# Mutating a minibinder against a Taibaiella DinB family protein

The target is a DinB family protein from Taibaiella, possibly a single domain of it, and the binder has 65 residues.

Target sequence: MSGQIQQWQQQIDEVTHNFREEFGTLNAEELNRKPNGSTWSIAENMEHLISVNDSYFPIVEQLKAGSYKTPFLGKSAFFVKFMGNTLLKSVAPDRKKKMKTFPVWEPKNGSVNPDILQAFVKHQGALKKLVAESEPFLQRGTVISSPANRNIVYTLERAFEVIIAHEQRHFNQASEVMDAIFVNQYKYDI

Starting design: NEREERIDEGLKRIFKQLEGPEEFFLDFFGDDDDDDDDDEEKEERFERFIEKMQKAYRKLEKALK

The two are predicted to dock like this:
């Protein structure tokens, strides 16, 4: 197993640990509480991460089966590099500007699964396996399209870098939501 | 190969002449909850960009036989 795969698996474990530590004592109502009508709850951040990451599993299965078709713009080294670098920048954990997600990845309105943290932890285990199973395609510099739009192309290696940065970003967002709903309430109670 | 590299260089030159594509792509790839009414305009702009690059690719491919 390559050192890069081990580093990614460690980063996935670190995010999993942070979600458990920060949110593990919250009940379903608290996990689903929105600070306002336009901000996702803690649970919606986790649901979004699962939805986005799960969309990559069929791509890796097609790669393993030998049935994955090379995307058109994937023939251009320039576009593969440009789109991959831009995508990574767009999900940077410290990026302040909010941007809308693709509709396929939006959380559902209403209450999320009350066991969402447990579902997220289970998902993170599956994600670590996916990363490990992808080693031959990482070594070959395999190009894929985004699950959200076939014309957005990047390497599978870049996709995993994005997945991991994206998880850190949504942990930061969920942590801000926790501050908004609990710190403000506690402040007024004192 | 050399032909593919020349086509890619041509695409890169055409792309560099566009103004603001990186900022558009950062905006288009966004992943936060934001109530924004211009999603259809962004998708249309992206599709026009893709069509322009595909057309440029075919022209370069034909010219560099």
């Amino acid at each position: 197993m390559s050192g890069q795969i081990q580093q990614w698996q460690q980063q996935i474990d670190e995010v999993t640990h942070n979600f458990r530590e920060e949110f593990g004592t919250l009940n379903a109502e608290e996990l689903n509480r929105k600070p306002n009508g336009s901000t996702w709850s803690i649970a919606e951040n986790m649901e979004h991460l699962i939805s986005v990451n799960d969309s990559y599993f069929p791509i890796v299965e097609q790669l393993k089966a030998g049935s994955y078709k090379t995307p058109f713009l994937g023939k251009s080294a320039f576009f593969v590099k440009f789109m991959g670098n831009t995508l990574l920048k767009s999900v940077a954990p410290d990026r302040k500007k909010k941007m809308k997600t693709f509709p396929v990845w939006e959380p559902k309105n209403g209450s999320v699964n009350p066991d969402i943290l447990q579902a997220f932890v289970k998902h993170q285990g599956a994600l670590k396996k996916l990363v490990a199973e992808s080693e031959p395609f990482l070594q070959r510099g395999t190009v894929i399209s985004s699950p959200a739009n076939r014309n957005i192309v990047y390497t599978l290696e870049r996709a995993f870098e994005v997945i991991i940065a994206h998880e850190q970003r949504h942990f930061n967002q969920a942590s801000e939501v926790m501050d908004a709903i609990f710190v403000n309430q506690y402040k007024y109670d004192i | 190969n050399e032909r593919e590299e020349r086509i890619d260089e041509g695409l890169k030159r055409i792309f560099k002449q566009l103004e603001g594509p990186e900022e558009f792509f950062l905006d288009f790839f966004g992943d936060d909850d934001d109530d924004d009414d211009d999603d259809e305009e962004k998708e249309e702009r992206f599709e026009r960009f893709i069509e322009k690059m595909q057309k440029a690719y075919r022209k370069l491919e034909k010219a560099l036989k």

The starting design has three helices. Helix 1 lies against the target's Ser76, Phe78, Phe79 and Phe82. Helix 2 continues along target Met83 to Ser90 and reaches Phe102 and Ile152, while helix 3 meets target Phe72, Phe79, Lys100 and Asn151. An aspartate-rich loop joining helices 2 and 3 adds polar contacts.

Every structure and outcome here comes from computer prediction, with no laboratory measurement. Each trial mutates the best design so far and is compared with it.

## Trial 1: Phe29→Trp

Problem: What follows from enlarging this ring in binder helix 2?

Solution: The modelled interface deteriorates. Phe29 nestles among target Met83, Thr86, Leu87 and Ile152, whereas tryptophan keeps only Thr86 and Ile152. The double ring is probably too bulky to settle there.

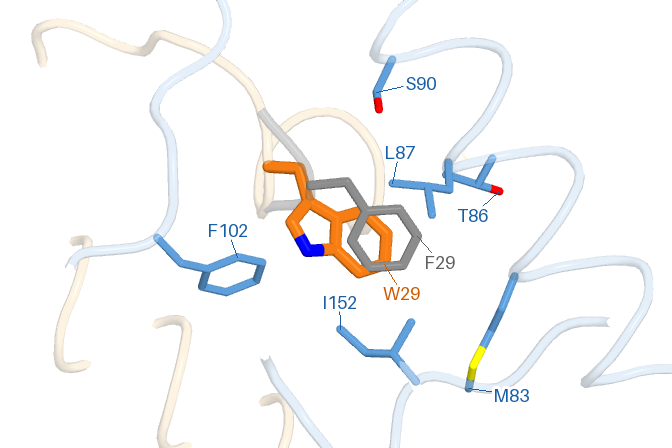
Phe29→Trp near target Met83, Thr86, Leu87 and Ile152, with the old side chain gray, the new one orange and target residues blue. Throughout, dashed lines are the polar contacts of just the one model drawn; the text goes by what most predictions agree on, which may be fewer bonds.

## Trial 2: Phe15→Tyr

Problem: How does a hydroxyl on this helix 1 ring fare?

Solution: The variant scores below the starting design. Phe15 touches target Phe78, Phe79 and Phe82, and tyrosine loses Phe79. A polar tip seems ill suited to these nonpolar surroundings.

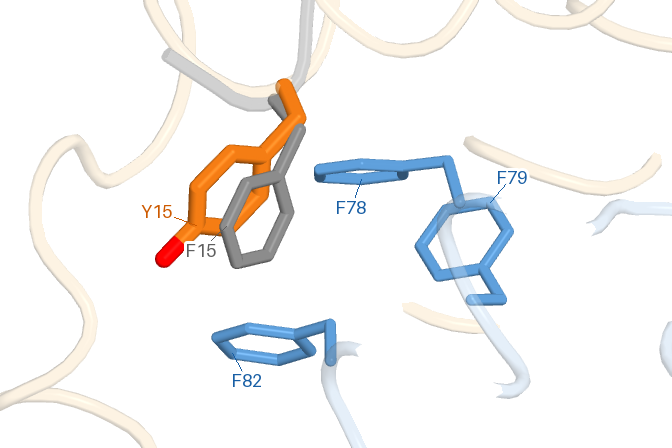
Phe15→Tyr with target Phe78, Phe79 and Phe82.

## Trial 3: Leu11→Phe

Problem: What does an aromatic ring do at this helix 1 position?

Solution: The modelled interface improves, and the mutation is carried forward. Leucine reaches only target Phe79, while phenylalanine also meets Ser76 and Phe78, plausibly covering more of the aromatic patch. Helix 3 contacts shift too: binder Ile50 takes over from Phe49 and Met53 at target Phe79.

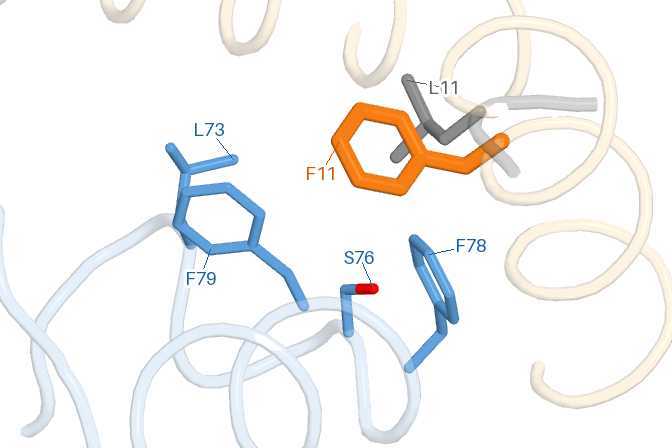
Leu11→Phe with target Leu73, Ser76, Phe78 and Phe79.

## Trial 4: Phe28→Tyr

Problem: How does a hydroxyl on this helix 2 ring fare?

Solution: The variant scores above the best design so far and replaces it. The ring stays against target Phe102, giving up Ile152 but gaining a hydrogen bond to Asn149. Unlike at binder position 15, the hydroxyl appears to find a polar partner, which may explain the gain.

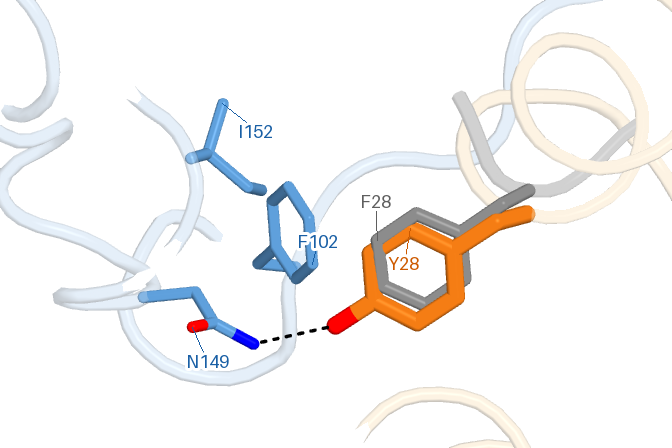
Phe28→Tyr with target Phe102, Asn149 and Ile152.

## Trial 5: Phe29→Tyr

Problem: What does the same substitution do one residue along?

Solution: The modelled interface is essentially unchanged, so Phe29 stays. Both rings contact target Thr86, Leu87, Ser90 and Ile152. The site apparently accommodates a single ring, with or without a hydroxyl, more readily than tryptophan.

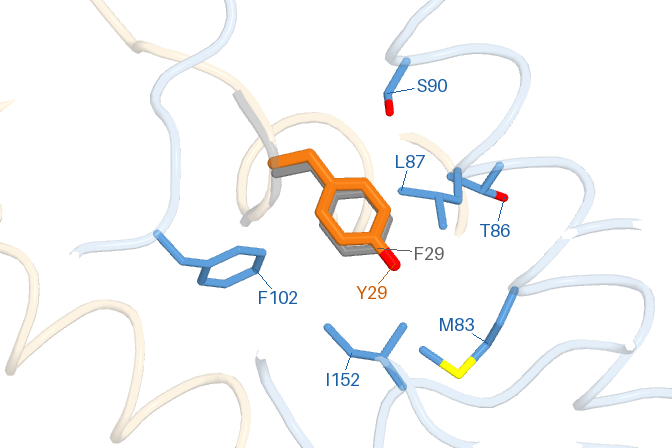
Phe29→Tyr with target Thr86, Leu87, Ser90 and Ile152.

## Trial 6: Lys12→Leu

Problem: What happens when this helix 1 lysine becomes hydrophobic?

Solution: The variant scores far below the best design so far. Either side chain touches target Phe78, but binder Phe11 loses that ring and binder Asp8 loses its hydrogen bond to the Phe78 backbone. Branched leucine may disturb how its neighbours sit, despite new contacts elsewhere.

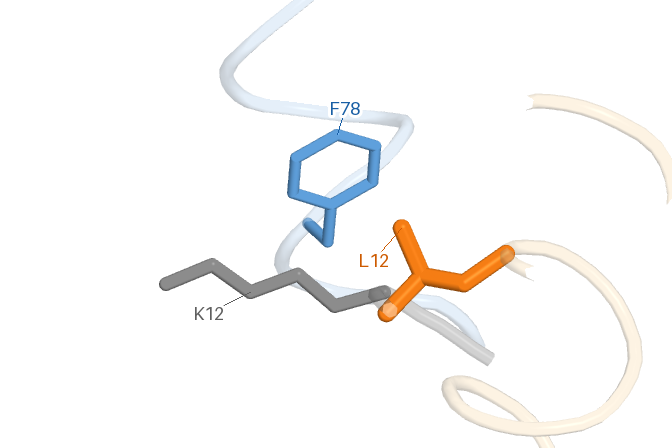
Lys12→Leu beside target Phe78.

## Trial 7: Asp8→Tyr

Problem: How does a large ring fare in place of this helix 1 acid?

Solution: The modelled interface deteriorates sharply, and the binder can no longer be placed reliably. Asp8 hydrogen-bonds to target Ser76 and the backbone of Ala77 and Phe78. A small carboxylate suits the exposed amides at the start of a helix, so tyrosine probably removes an anchor.

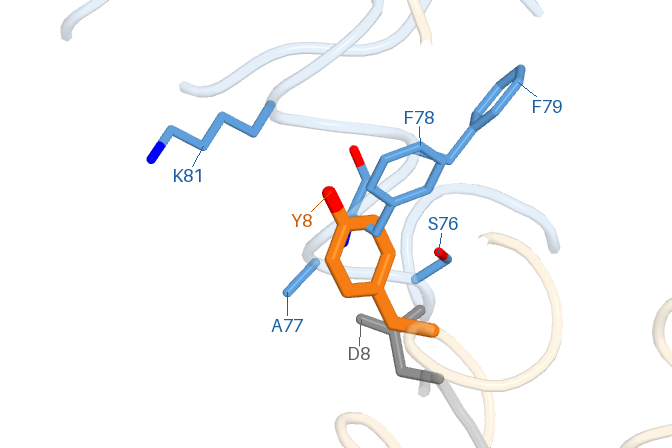
Asp8→Tyr, with the variant laid onto the earlier design's pose, near target Ser76, Ala77 and Phe78.

## Trial 8: Tyr57→Asp

Problem: What comes of exchanging this helix 3 ring for an acid?

Solution: The result falls far below the best design so far. Tyrosine spreads across target Phe72, Lys75 and Ser76. Aspartate keeps Phe72 and forms a salt bridge with Lys75, but loses Ser76, while binder Asp8 and Phe11 lose contacts with target Phe78. An exposed charge pair seems a poor substitute for the ring's broad surface.

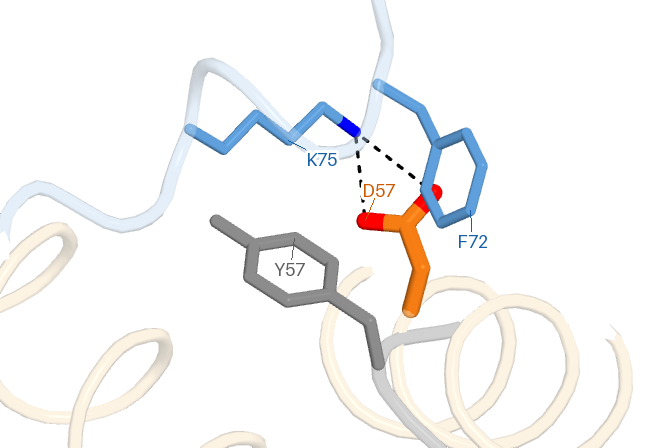
Tyr57→Asp, with the old binder laid onto the new pose, near target Phe72 and Lys75.

## Trial 9: Phe15→Gln

Problem: What does a flexible amide do at this helix 1 position?

Solution: The modelled interface deteriorates severely, leaving no trustworthy placement of the binder. The ring that met target Phe78, Phe79 and Phe82 is gone. Together with the milder loss from tyrosine, this suggests that the position needs a fully nonpolar side chain.

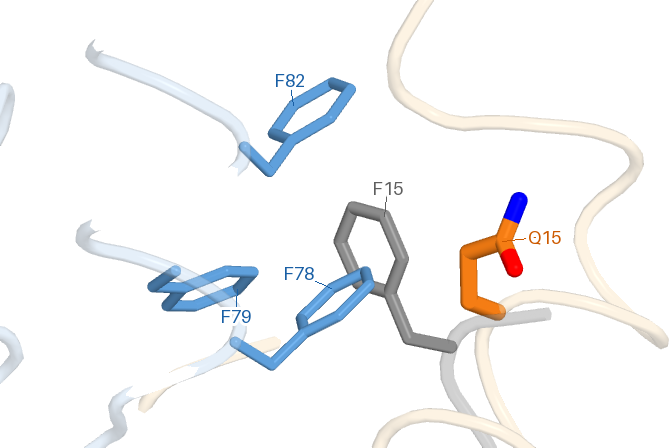
Phe15→Gln with target Phe78, Phe79 and Phe82.

## Trial 10: Gln54→Asn

Problem: What is the effect of shortening this helix 3 amide?

Solution: The two designs score about level, and Gln54 remains. Both side chains rest against target Phe72 and Leu73, so the extra carbon appears to matter little.

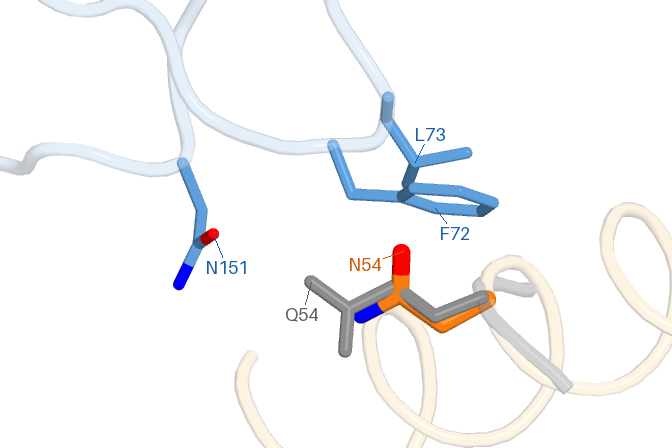
Gln54→Asn with target Phe72, Leu73 and Asn151.

## Trial 11: Asp32→Gln

Problem: What happens when the binder's acidic loop loses a charge?

Solution: The modelled interface holds steady, and the mutation is not kept. By this stage Asp32 has no persistent target contact. Glutamine reaches target Lys100, but touching a flexible lysine probably adds little.

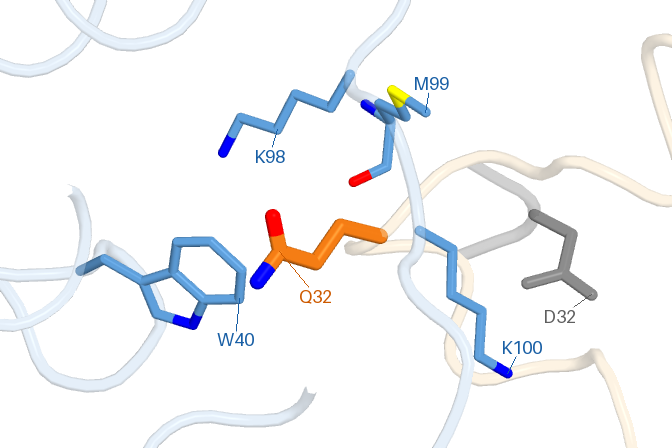
Asp32→Gln, with the old binder laid onto the new pose, near target Lys98, Met99 and Lys100.

## Trial 12: Lys12→Arg

Problem: How does a different positive side chain fare here in helix 1?

Solution: It scores far below the best design so far. Arginine still touches target Phe78, but binder Phe11 shifts from target Phe78 and Phe79 to Phe72 and Leu73. Leucine also displaced Phe11, so lysine's slender shape may matter; charge alone is not enough. Position 12's own contact does not explain either loss.

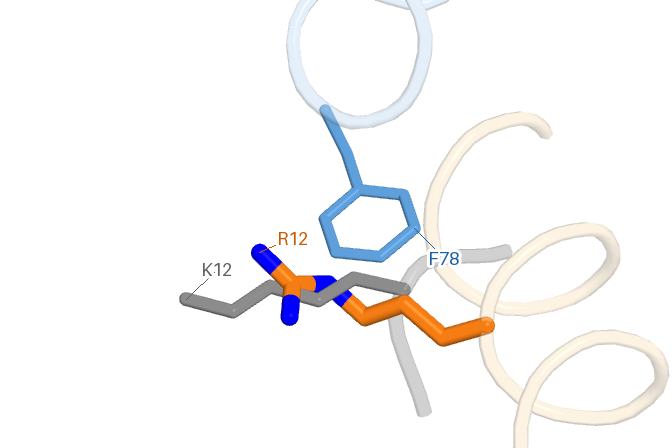
Lys12→Arg beside target Phe78.

## Trial 13: Ile50→Leu

Problem: What does moving the branch of this helix 3 side chain do?

Solution: The modelled interface deteriorates. Isoleucine spans target Leu73, Phe79 and Asn151, while leucine keeps only Asn151. Binder Tyr28 also loses its hydrogen bond to target Asn149. New hydrogen bonds, including those from binder Glu47 and Gln54 to target Asn149 and Asn151, apparently fail to compensate.

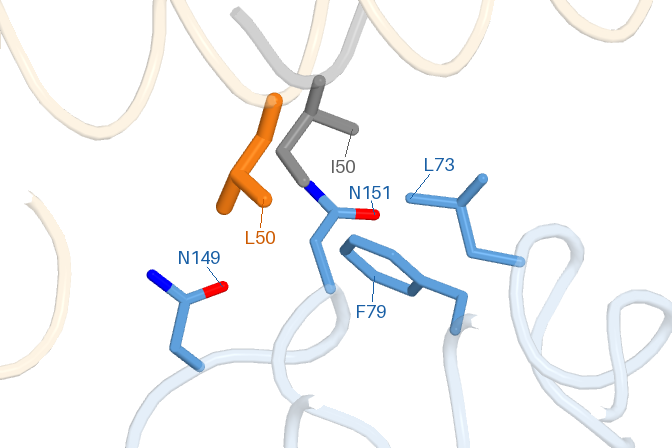
Ile50→Leu with target Leu73, Phe79, Asn149 and Asn151.

## Trial 14: Phe25→Leu

Problem: How does a smaller hydrophobic residue fare at this helix 2 position?

Solution: It scores above the best design so far and is carried forward. Leucine keeps the contacts with target Phe82 and Met83, and binder Phe49 regains target Phe79. Less bulk may let the helices settle more snugly, though the contacts do not establish this.

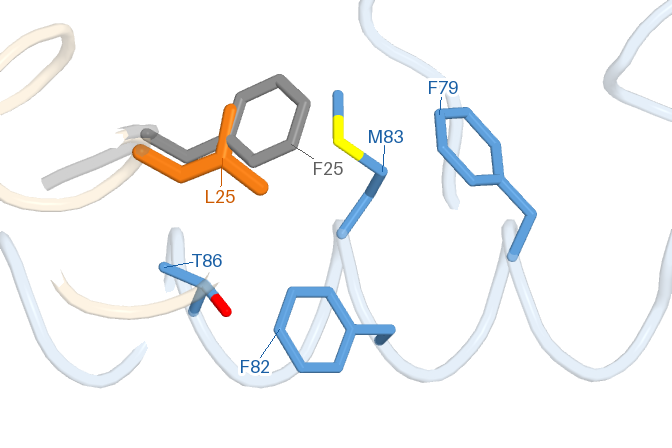
Phe25→Leu with target Phe79, Phe82, Met83 and Thr86.

## Trial 15: Met53→Leu

Problem: What follows from placing a branched side chain here in helix 3?

Solution: There is no clear change, so Met53 stays. Leucine keeps target Leu73 and adds Phe79, but binder Phe49 loses Phe79. One hydrophobic contact seems simply to replace another.

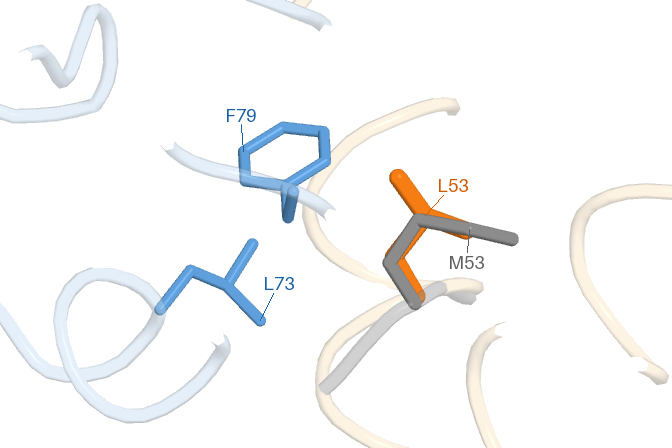
Met53→Leu with target Leu73 and Phe79.

## Trial 16: Gly30→Thr

Problem: What does adding a side chain at the end of helix 2 do?

Solution: The variant scores about the same and is set aside. Glycine only grazes target Met99 and Lys100, while threonine hydrogen-bonds to Arg95 and touches Lys97. Such contacts with long, charged side chains may be too exposed to help.

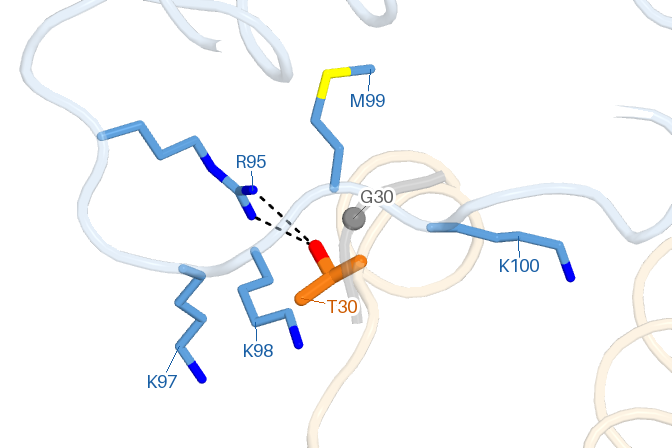
Gly30→Thr with target Arg95, Lys97, Met99 and Lys100.

## Trial 17: Asp39→Glu

Problem: What is the effect of lengthening this helix 3 acid?

Solution: The modelled interface is much as before, and Asp39 remains. Its salt bridge with target Lys100 becomes a glancing contact with glutamate, suggesting that the bridge contributes little.

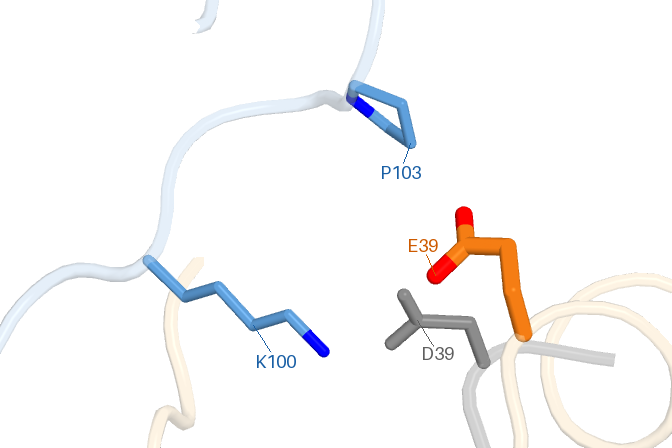
Asp39→Glu with target Lys100 and Pro103.

## Trial 18: Lys65→Gln

Problem: What happens when the binder's C-terminal lysine becomes neutral?

Solution: The designs score about equally, and Lys65 stays. Neither side chain makes lasting contact with the target, which fits the lack of effect.

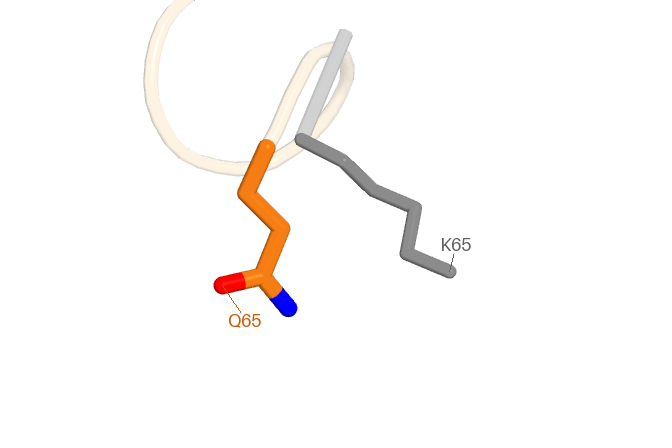
Lys65→Gln, with no target residue close enough to be drawn.

## The final design

The best design overall carries Leu11→Phe/Phe25→Leu/Phe28→Tyr. It scores far above the start, and its interface is predicted with confidence.

Final sequence: NEREERIDEGFKRIFKQLEGPEEFLLDYFGDDDDDDDDDEEKEERFERFIEKMQKAYRKLEKALK

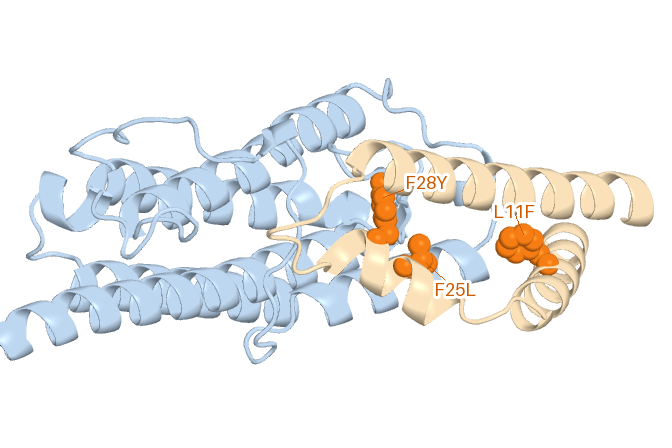
The whole final complex, with the target pale blue, the binder pale orange and the side chains that differ from the start as orange spheres.

## What this target wants from a binder

The predictions favor closely fitted nonpolar side chains around target Phe78, Phe79, Phe82 and Met83: phenylalanine at binder positions 11 and 15, leucine at 25 and isoleucine at 50. They also favor a single ring at binder position 29, against target Thr86, Leu87 and Ile152, and tyrosine at 57, against target Phe72 and Lys75.

The favored polar groups have specific places. Binder Asp8 meets target Ser76 and the backbone just after it, and binder Tyr28 reaches target Asn149. Binder Lys12, beside target Phe78, is best left alone. The substitutions tried at binder positions 30, 32, 39, 53, 54 and 65 make little predicted difference.

The models argue against a bulky ring at binder position 8, leucine or arginine at 12, polar groups at 15, tryptophan at 29, leucine at 50 and a short acid at 57. Even conservative mutations can be costly near the target's aromatic patch, while extra contacts with its loop lysines bring no clear predicted gain.